# Editing a nanobody against ATP synthase subunit delta

The target was ATP synthase subunit delta from *Clostridium botulinum*.

Target sequence: MYEYLDRRYALALYEVAEENNKVDEYLKDLKEVVNIIKNSEDICKILKHPEINTSRKKEIFTELFKDKVDDKILSFLLVLIEKDRILYLEEKLKEMEKIYLEKNNMILANVKTVIPLLKEEREELIEKLGNKYNKKIILEEEIDKSIIGGVYVRVGDDVLDGTLSTRLKDIKKMMLKRE

Starting nanobody, numbered sequentially along the chain: QVQLQESGGGLVQAGGSLTLSCAVSGLTPNIILEGWFRQAPGKEREFVAAISWSGFSTYYTDSVKGRFTISRDNAKNTVFLQMNSLKPEDTAVYYCAAQGLYVGGKVDRPESYNYWGQGTQVTVSS

Predicted structure:
Amino acid sequence: MYEYLDRRYALALYEVAEENNKVDEYLKDLKEVVNIIKNSEDICKILKHPEINTSRKKEIFTELFKDKVDDKILSFLLVLIEKDRILYLEEKLKEMEKIYLEKNNMILANVKTVIPLLKEEREELIEKLGNKYNKKIILEEEIDKSIIGGVYVRVGDDVLDGTLSTRLKDIKKMMLKRE
Amino acid sequence: QVQLQESGGGLVQAGGSLTLSCAVSGLTPNIILEGWFRQAPGKEREFVAAISWSGFSTYYTDSVKGRFTISRDNAKNTVFLQMNSLKPEDTAVYYCAAQGLYVGGKVDRPESYNYWGQGTQVTVSS
Repeated sequence: MYEYLDRRYALALYEVAEENNKVDEYLKDLKEVVNIIKNSEDICKILKHPEINTSRKKEIFTELFKDKVDDKILSFLLVLIEKDRILYLEEKLKEMEKIYLEKNNMILANVKTVIPLLKEEREELIEKLGNKYNKKIILEEEIDKSIIGGVYVRVGDDVLDGTLSTRLKDIKKMMLKRE
Repeated sequence: QVQLQESGGGLVQAGGSLTLSCAVSGLTPNIILEGWFRQAPGKEREFVAAISWSGFSTYYTDSVKGRFTISRDNAKNTVFLQMNSLKPEDTAVYYCAAQGLYVGGKVDRPESYNYWGQGTQVTVSS
């Protein structure tokens, strides 16, 4: 339901970041704030507390994040508090990450393997996925010894499992030659 | 490709101190968080400490608070874990780990980290 609102907030922040040549900095600042909120029971309790008003929440966030993040990021957090959207900050971050990838013609591929990819294997996987999606590939790699077939790849909602289409066959052979 | 290399492990008597280092090399455009996990024989890998790329946020598991200090030197791309008042229970292989921008989750979960070092042994004798 709120996905359209998340994207609208994220796009607005992204445009400010572009105008200031600080897209990478804003993404990092926002991720740090998300991590702080997720790892503090006190902050979550404050944000959800029915007796703590909006003005007090804004004072607390200003005290917490002033001089830790860019002033535009702090202003964005205060707007989210005012609009009662601060608990969905991570969703706004994820939308901003999507916009970043779209603007740079990139796509994220999550890869699980039984053993670590070698450089050559990684390069081939990036090339094959790049040709399939016509985008630059960002690999996020994870070792999972429980997978059947030696490799599992997910790109967005697409899953390329390790019992394998022909597209992954060569990479699987390269990995098996190393074992 | 991001690479993490631990150093500084070794054998130390209970009550002693060690400093672990984690050097980060390769392309690091979106490293958000760096930290330490440890694994004792027969146990699951457990969170020890983490520090944000900015250095403003630090996180510790309860059992090391007040004894361990995490810090970073951005000029050297190096994270340090100062371990004081070491106990035999601190004996483990210590792994450096890093979280990239596109990986989510709580900071104390291994799944929240997508880059890992090979580990360095710390042994605390009685």

Every structure and effect described here was computed by a predictive model, and none was measured.

## V107H

The first mutant put histidine in place of the binder's V107, in CDR3. The valine lay against target N35 and N39, and its backbone hydrogen-bonded to N39. With this edit, the prediction was for much looser binding.

The model could not place the mutant reliably, so its contacts were unknown. A larger, polar ring may have fitted poorly where a compact side chain let the backbone approach the target helix. The starting design remained the incumbent.

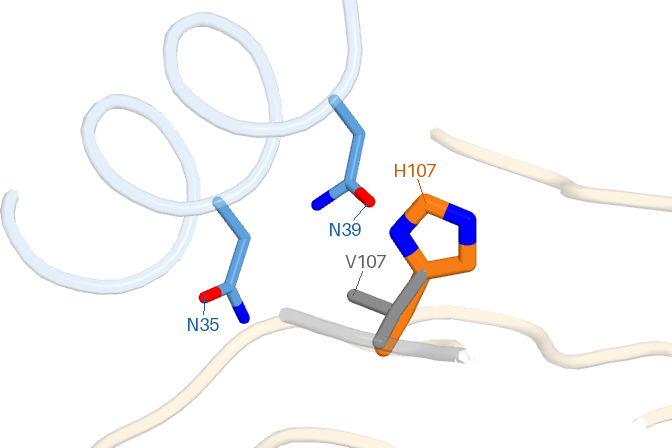
V107H laid onto the earlier design's pose beside target N35 and N39, with the old side chain gray, the new one orange and target residues blue. In every panel, a dashed line is a polar contact in that particular model; a bond that most other predictions lack is treated as absent in the text.

## I32V

In CDR1, the binder's I32 rested against target K28 and K31, and valine shortened it by one carbon. The mutant's predicted affinity for the target increased.

V32 touched the same lysines, whose long hydrocarbon stems can offer a nonpolar surface despite their charged tips. The contacts did not explain the gain, although a subtly easier fit was possible. I32V was carried forward in the new incumbent.

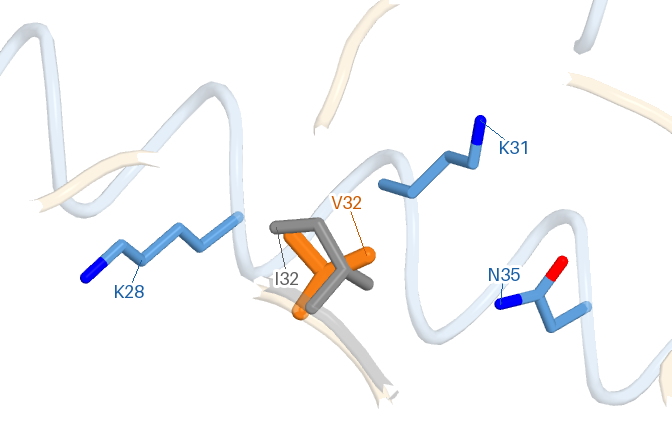
I32V with target K28, K31 and N35.

## N114S

The binder's N114, in CDR3, had hydrogen-bonded to target E140 in the starting design but had no consistent partner in the incumbent. Changing it to serine was predicted to leave affinity about the same.

S114 formed a hydrogen bond to E140. Elsewhere, the backbone of binder S57 bonded to target E32, and binder L101 settled against target K31. These additions may have done little more than replace interactions with water. The edit was not kept.

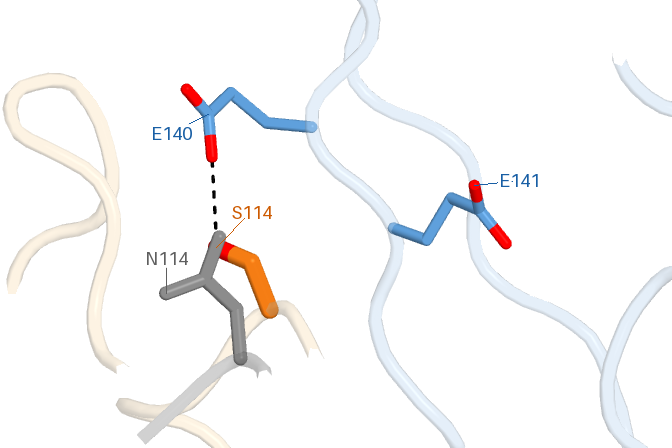
N114S with target E140 and E141.

## G100N

This edit gave an asparagine side chain to the binder's G100, a CDR3 residue that only grazed target K31. The mutant's modelled grip on the target loosened.

The backbone of N100 hydrogen-bonded to K31, and binder S57 gained a backbone bond to target E32. However, binder Q99 lost its bond to target N35, and binder Y102 exchanged target E97 for target Y100. Making room for a side chain probably disturbed the neighbouring parts of the loop. Glycine was retained.

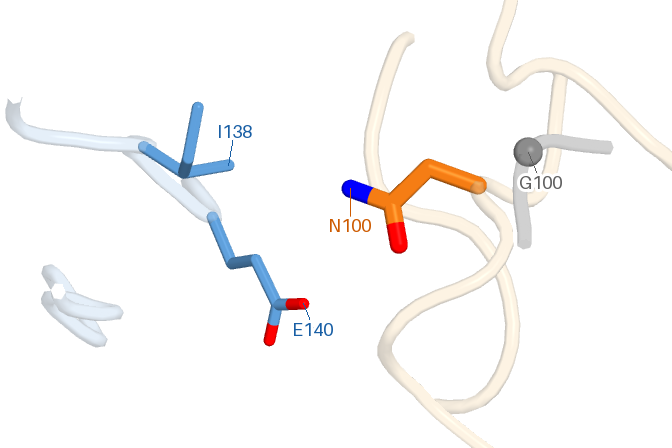
G100N with target I138 and E140.

## I31K

The binder's I31, in CDR1, made only glancing contact with target K28 and was changed to lysine. Per the model, binding moved downward relative to the incumbent.

The new lysine was just as peripheral, but the adjacent binder V32 lost its contact with K28. A positive charge may have been unwelcome near the target's lysines, or the isoleucine may have helped to shape CDR1. The edit was dropped.

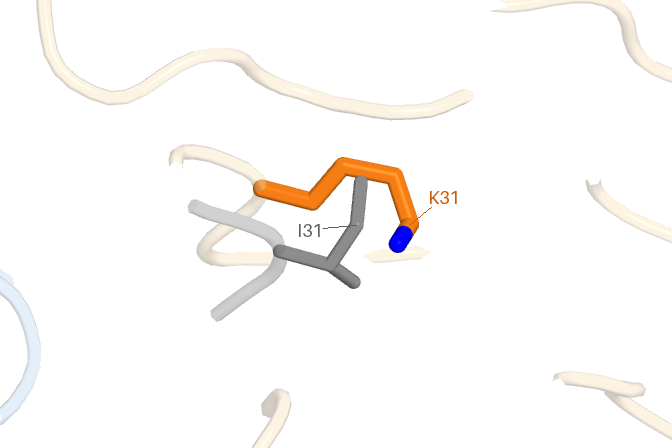
I31K, with no target residue close enough to be drawn.

## V103T

The binder's V103, in CDR3, hydrogen-bonded to target K31 through its backbone. Threonine offered a similar branched shape with a hydroxyl in place of a methyl. The prediction, in short, was little or no change in binding.

T103 kept the K31 bond and engaged target E140 through both backbone and side chain. Meanwhile, binder L101 traded its backbone bond to K31 for a packing contact with that residue. Gains and losses plausibly cancelled, and the incumbent stood.

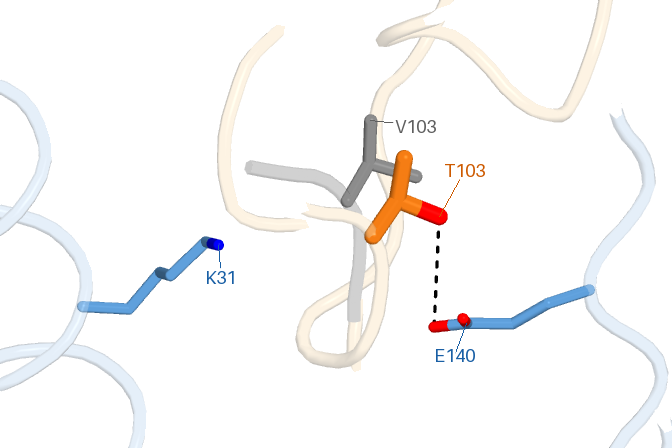
V103T with target K31 and E140.

## K106L

The binder's K106, in CDR3, brushed past target K38 and N39. Introducing leucine there gave looser predicted binding.

L106 made equally scant contact, so the interface offered no clear explanation. One possibility was that a hydrophobic side chain, finding nothing to bury itself against, suited this position less well than a readily solvated one. Lysine stayed.

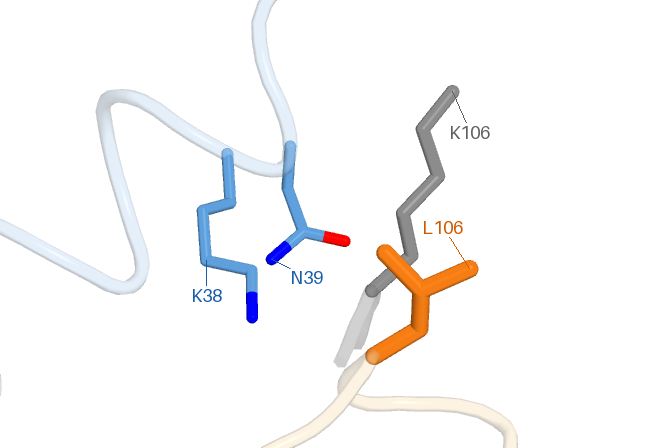
K106L with target K38 and N39.

## Y102W

The binder's Y102, in CDR3, lay across target E97, L101, I138 and E140, a patch formed by helix and strand. With tryptophan in its place, computed affinity was roughly maintained.

W102 kept those partners and also reached target Y100 and L108. In CDR1, binder N30 met target D24, while binder P29 lost its backbone bond to target K28. The patch seemed able to take either aromatic ring in this design, but wider coverage brought no evident advantage. The edit was not adopted.

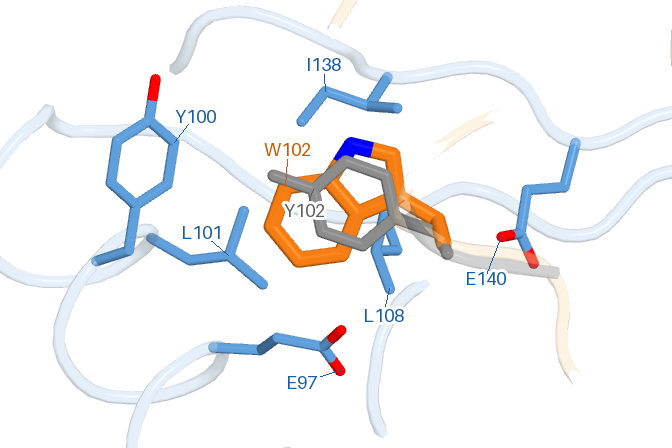
Y102W with target E97, Y100, L101, L108, I138 and E140.

## G100Q

Glutamine was next substituted for the binder's G100, which had only a marginal contact with target K31. Compared with the incumbent, the edit was predicted to reduce affinity sharply.

Q100 did no more than skim target I138, while binder Y102 lost I138 and picked up target Y100. Asparagine and glutamine had thus both altered the seating of the neighbouring tyrosine. This suggested that the loop relied on the small size or backbone freedom of glycine, which was kept.

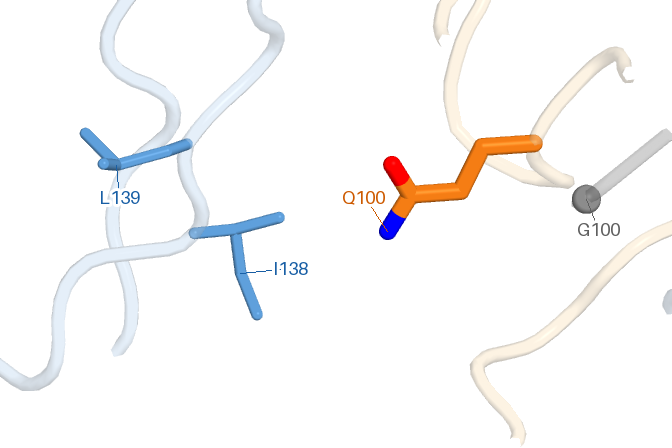
G100Q with target I138 and L139.

## V32E

The binder's V32, seated against target K28 and K31, was changed to glutamate. The mutant's predicted grip loosened greatly.

No dependable arrangement of the complex emerged. An acid might seem a natural partner for lysines, but if position 32 lay mainly against their hydrocarbon stems, a carboxylate would have shed water without adequate compensation. The incumbent was unchanged.

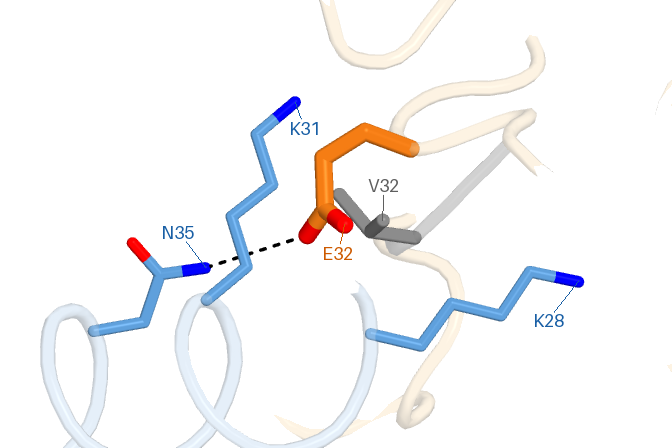
V32E with target K28, K31 and N35.

## P29F

In CDR1, the backbone of binder P29 hydrogen-bonded to target K28. After its replacement by phenylalanine, modelled binding moved downward.

F29 preserved that bond and reached target D24 and Y100, and binder I31 added a backbone bond to K28. These extra contacts did not account for the decline. Proline restricts the backbone, and losing that restraint may have cost more than the ring supplied. The edit was discarded.

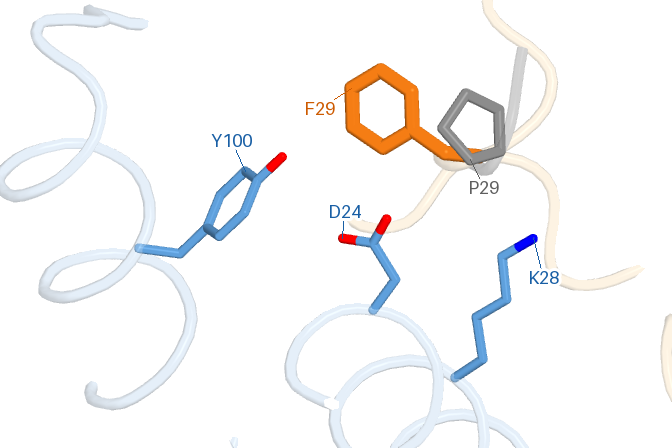
P29F with target D24, K28 and Y100.

## L101S

The binder's L101, in CDR3, nestled against target L27 and K28 and made a backbone hydrogen bond to target K31. This mutant carried serine instead. In brief, the model expected much worse binding.

S101 kept the backbone bond but lost the contacts with L27 and K28. Because the bond survived, the likely cause was the missing nonpolar bulk, which a small hydroxyl-bearing side chain could not replace. Leucine was retained.

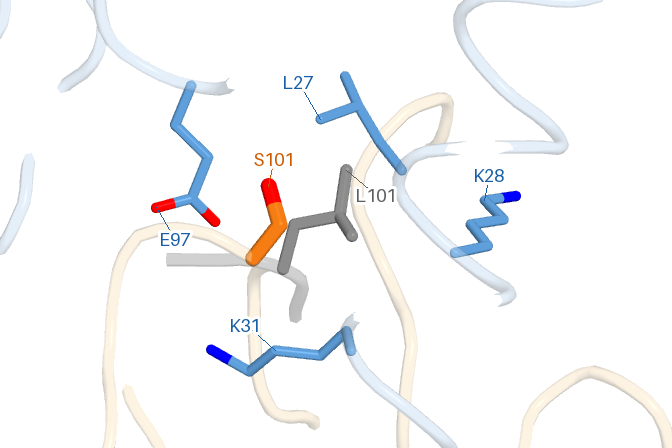
Binder L101S with target L27, K28, K31 and E97.

## Y102K

Lysine replaced the binder's Y102, whose ring touched target E97, L101, I138 and E140. With this edit came far looser predicted binding.

The model did not settle on a trustworthy complex. Although the glutamates could in principle attract a lysine, a slender charged chain was probably a poor cover for the leucine and isoleucine in the same patch. The earlier tolerance of tryptophan also pointed to a need for a broad ring. Tyrosine stayed.

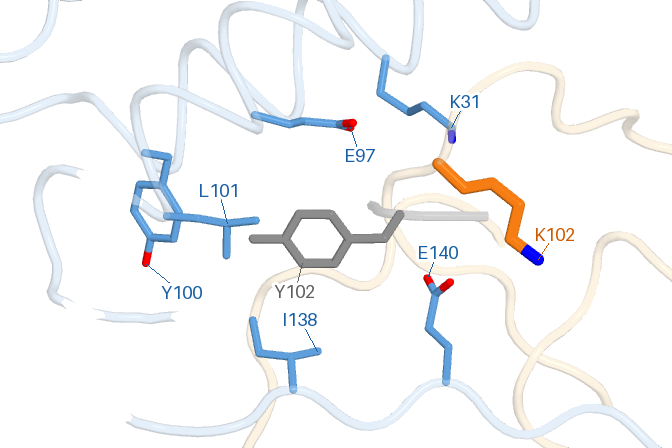
Y102K laid onto the earlier design's pose, with target K31, E97, Y100, L101, I138 and E140.

## L101V

This edit shortened the binder's L101 to valine, keeping a hydrophobic residue where leucine touched target L27 and K28 and bonded through its backbone to K31. The mutant's computed affinity decreased steeply.

V101 lost all of those interactions and touched target E97 instead. Taken with the serine mutant, this implied that nonpolar character alone was insufficient and that leucine's reach and shape mattered. The incumbent was kept.

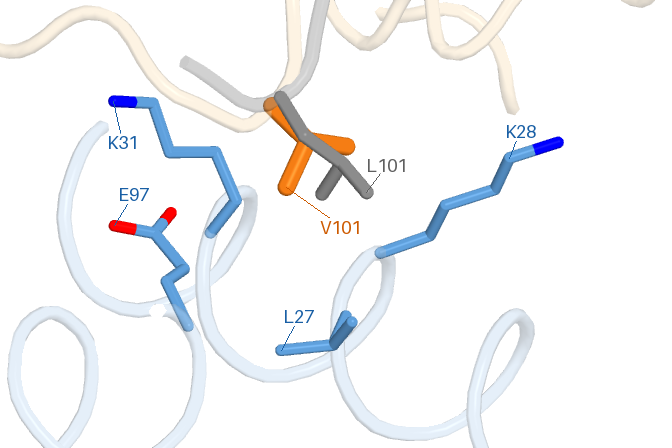
Binder L101V with target L27, K28, K31 and E97.

## V32Y

The binder's V32, in contact with target K28 and K31, was enlarged to tyrosine. Compared with the incumbent, V32Y was predicted to enhance affinity.

Y32 kept both lysines, extended to target L27 and E97, and hydrogen-bonded to E97. Its surroundings rearranged as well. Binder L101 left target L27 for target E97 and L101, and binder S57 gained a backbone bond to target E32. Binder P29 lost its backbone bond to target K28, and binder F56 lost contact with target F65.

Tyrosine probably suited the site because its ring could cover the nonpolar surface while its hydroxyl met an acid on another helix. The nearness of E97 also suggested a further reason why glutamate had fared badly here. This mutant became the incumbent.

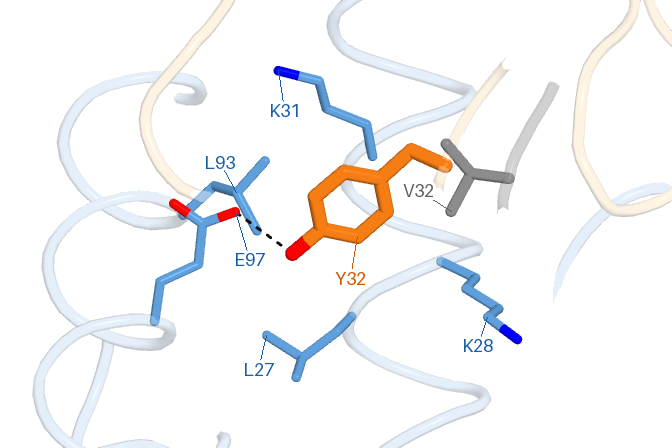
V32Y with target L27, K28, K31, L93 and E97.

## Y32L

Leucine replaced the binder's Y32, which spanned target L27, K28, K31 and E97 and hydrogen-bonded to the last of these. The modelled grip loosened markedly.

L32 touched only the lysines. Binder S57 also lost its backbone and side-chain bonds to target E32, although binder G100 gained a backbone bond to target K31. Like isoleucine and valine, leucine apparently lacked the reach and polar tip needed to bridge to E97. Y32 was retained.

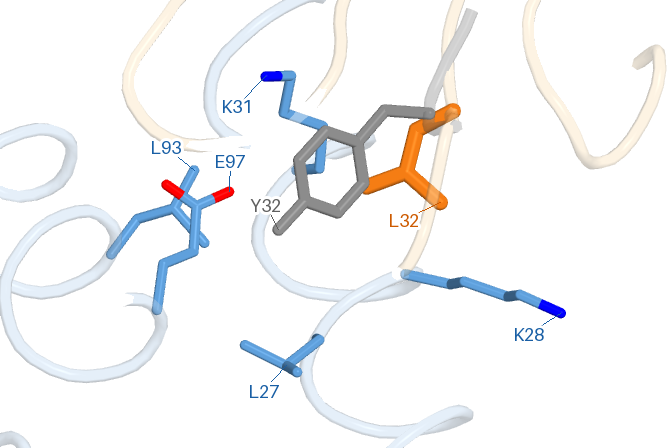
Y32L with target L27, K28, K31, L93 and E97.

## Y102W in the Y32 background

In this incumbent, binder Y102 lay against target E97, L101 and L108, and its backbone hydrogen-bonded to E97. Tryptophan was tried there again. Per the model, binding moved downward.

W102 kept target L101 and L108 but lost both the packing and the bond with E97. An edit that had been neutral alongside V32 was therefore unfavorable alongside Y32, perhaps because the reseated CDR3 had less room for a larger ring. It was not carried forward.

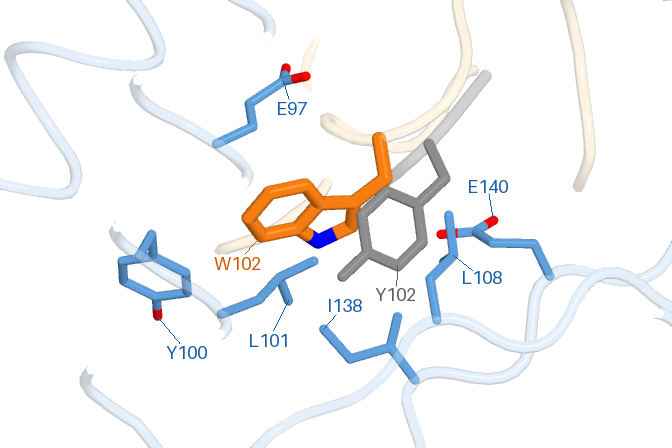
Y102W, with the old binder laid onto the new pose, beside target E97, Y100, L101, L108, I138 and E140.

## P29F in the Y32 background

The binder's P29, which now rested against target I138, was again changed to phenylalanine. The short version of the prediction was likely worse binding.

F29 touched target D24 and Y100 instead of I138. Binder G100 gained a backbone bond to target K31, but binder Y32 lost both its hydrogen bond and its packing with target E97. The decline in both backgrounds suggested that proline helped to hold CDR1 in a useful shape. The incumbent stood.

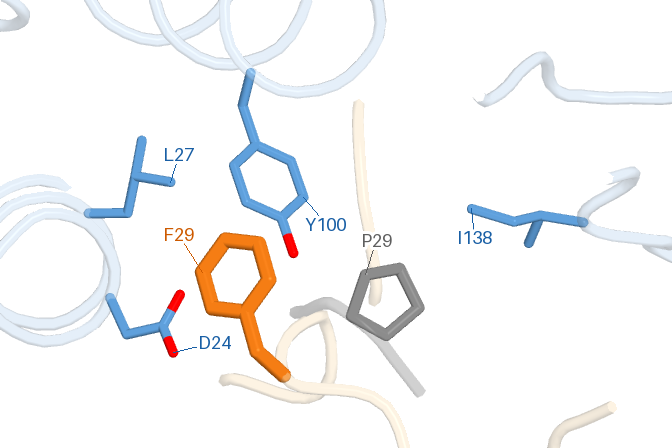
P29F with target D24, L27, Y100 and I138.

## The final design

The best design overall was the V32Y mutant. It differed from the starting nanobody only by I32Y, reached by way of valine, and was predicted to bind far better, with a confidently modelled interface.

Final sequence: QVQLQESGGGLVQAGGSLTLSCAVSGLTPNIYLEGWFRQAPGKEREFVAAISWSGFSTYYTDSVKGRFTISRDNAKNTVFLQMNSLKPEDTAVYYCAAQGLYVGGKVDRPESYNYWGQGTQVTVSS

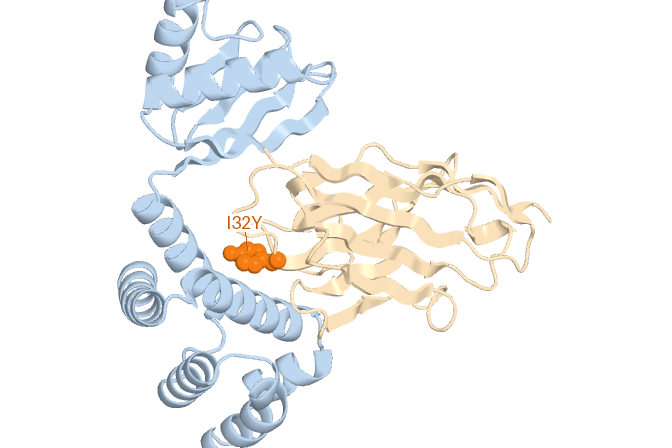
The whole final complex, with the target pale blue, the binder pale orange and the side chain changed by I32Y shown as orange spheres.

## What this target wanted from a binder

The predictions favored tyrosine at binder position 32, where it covered target L27, K28 and K31 and hydrogen-bonded to E97. In CDR3 they favored leucine at 101 over shorter side chains, and an aromatic ring at 102, preferably tyrosine, against the patch around target L101. Glycine at binder 100, proline at 29 and valine at 107 were also preferred to the replacements tried, probably for reasons of loop shape and fit.

Polar contacts surrounded this core. Binder S52, S54 and S57 bonded to target E32, Q99 to target N35, and N114 and Y115 to target E140, while the backbones of V103 and V107 held target K31 and N39, respectively. Most of these residues were never varied, though serine at 114 and threonine at 103 were tolerated in the V32 background.

The predictions argued against placing a charge at binder 32 or 102 merely because opposite charges lay nearby, and against lysine at 31 or leucine at 106, peripheral as those positions looked. Additional contacts alone were a poor guide. The favored design combined nonpolar coverage with a well-placed hydrogen bond and kept the residues that appeared to shape its loops.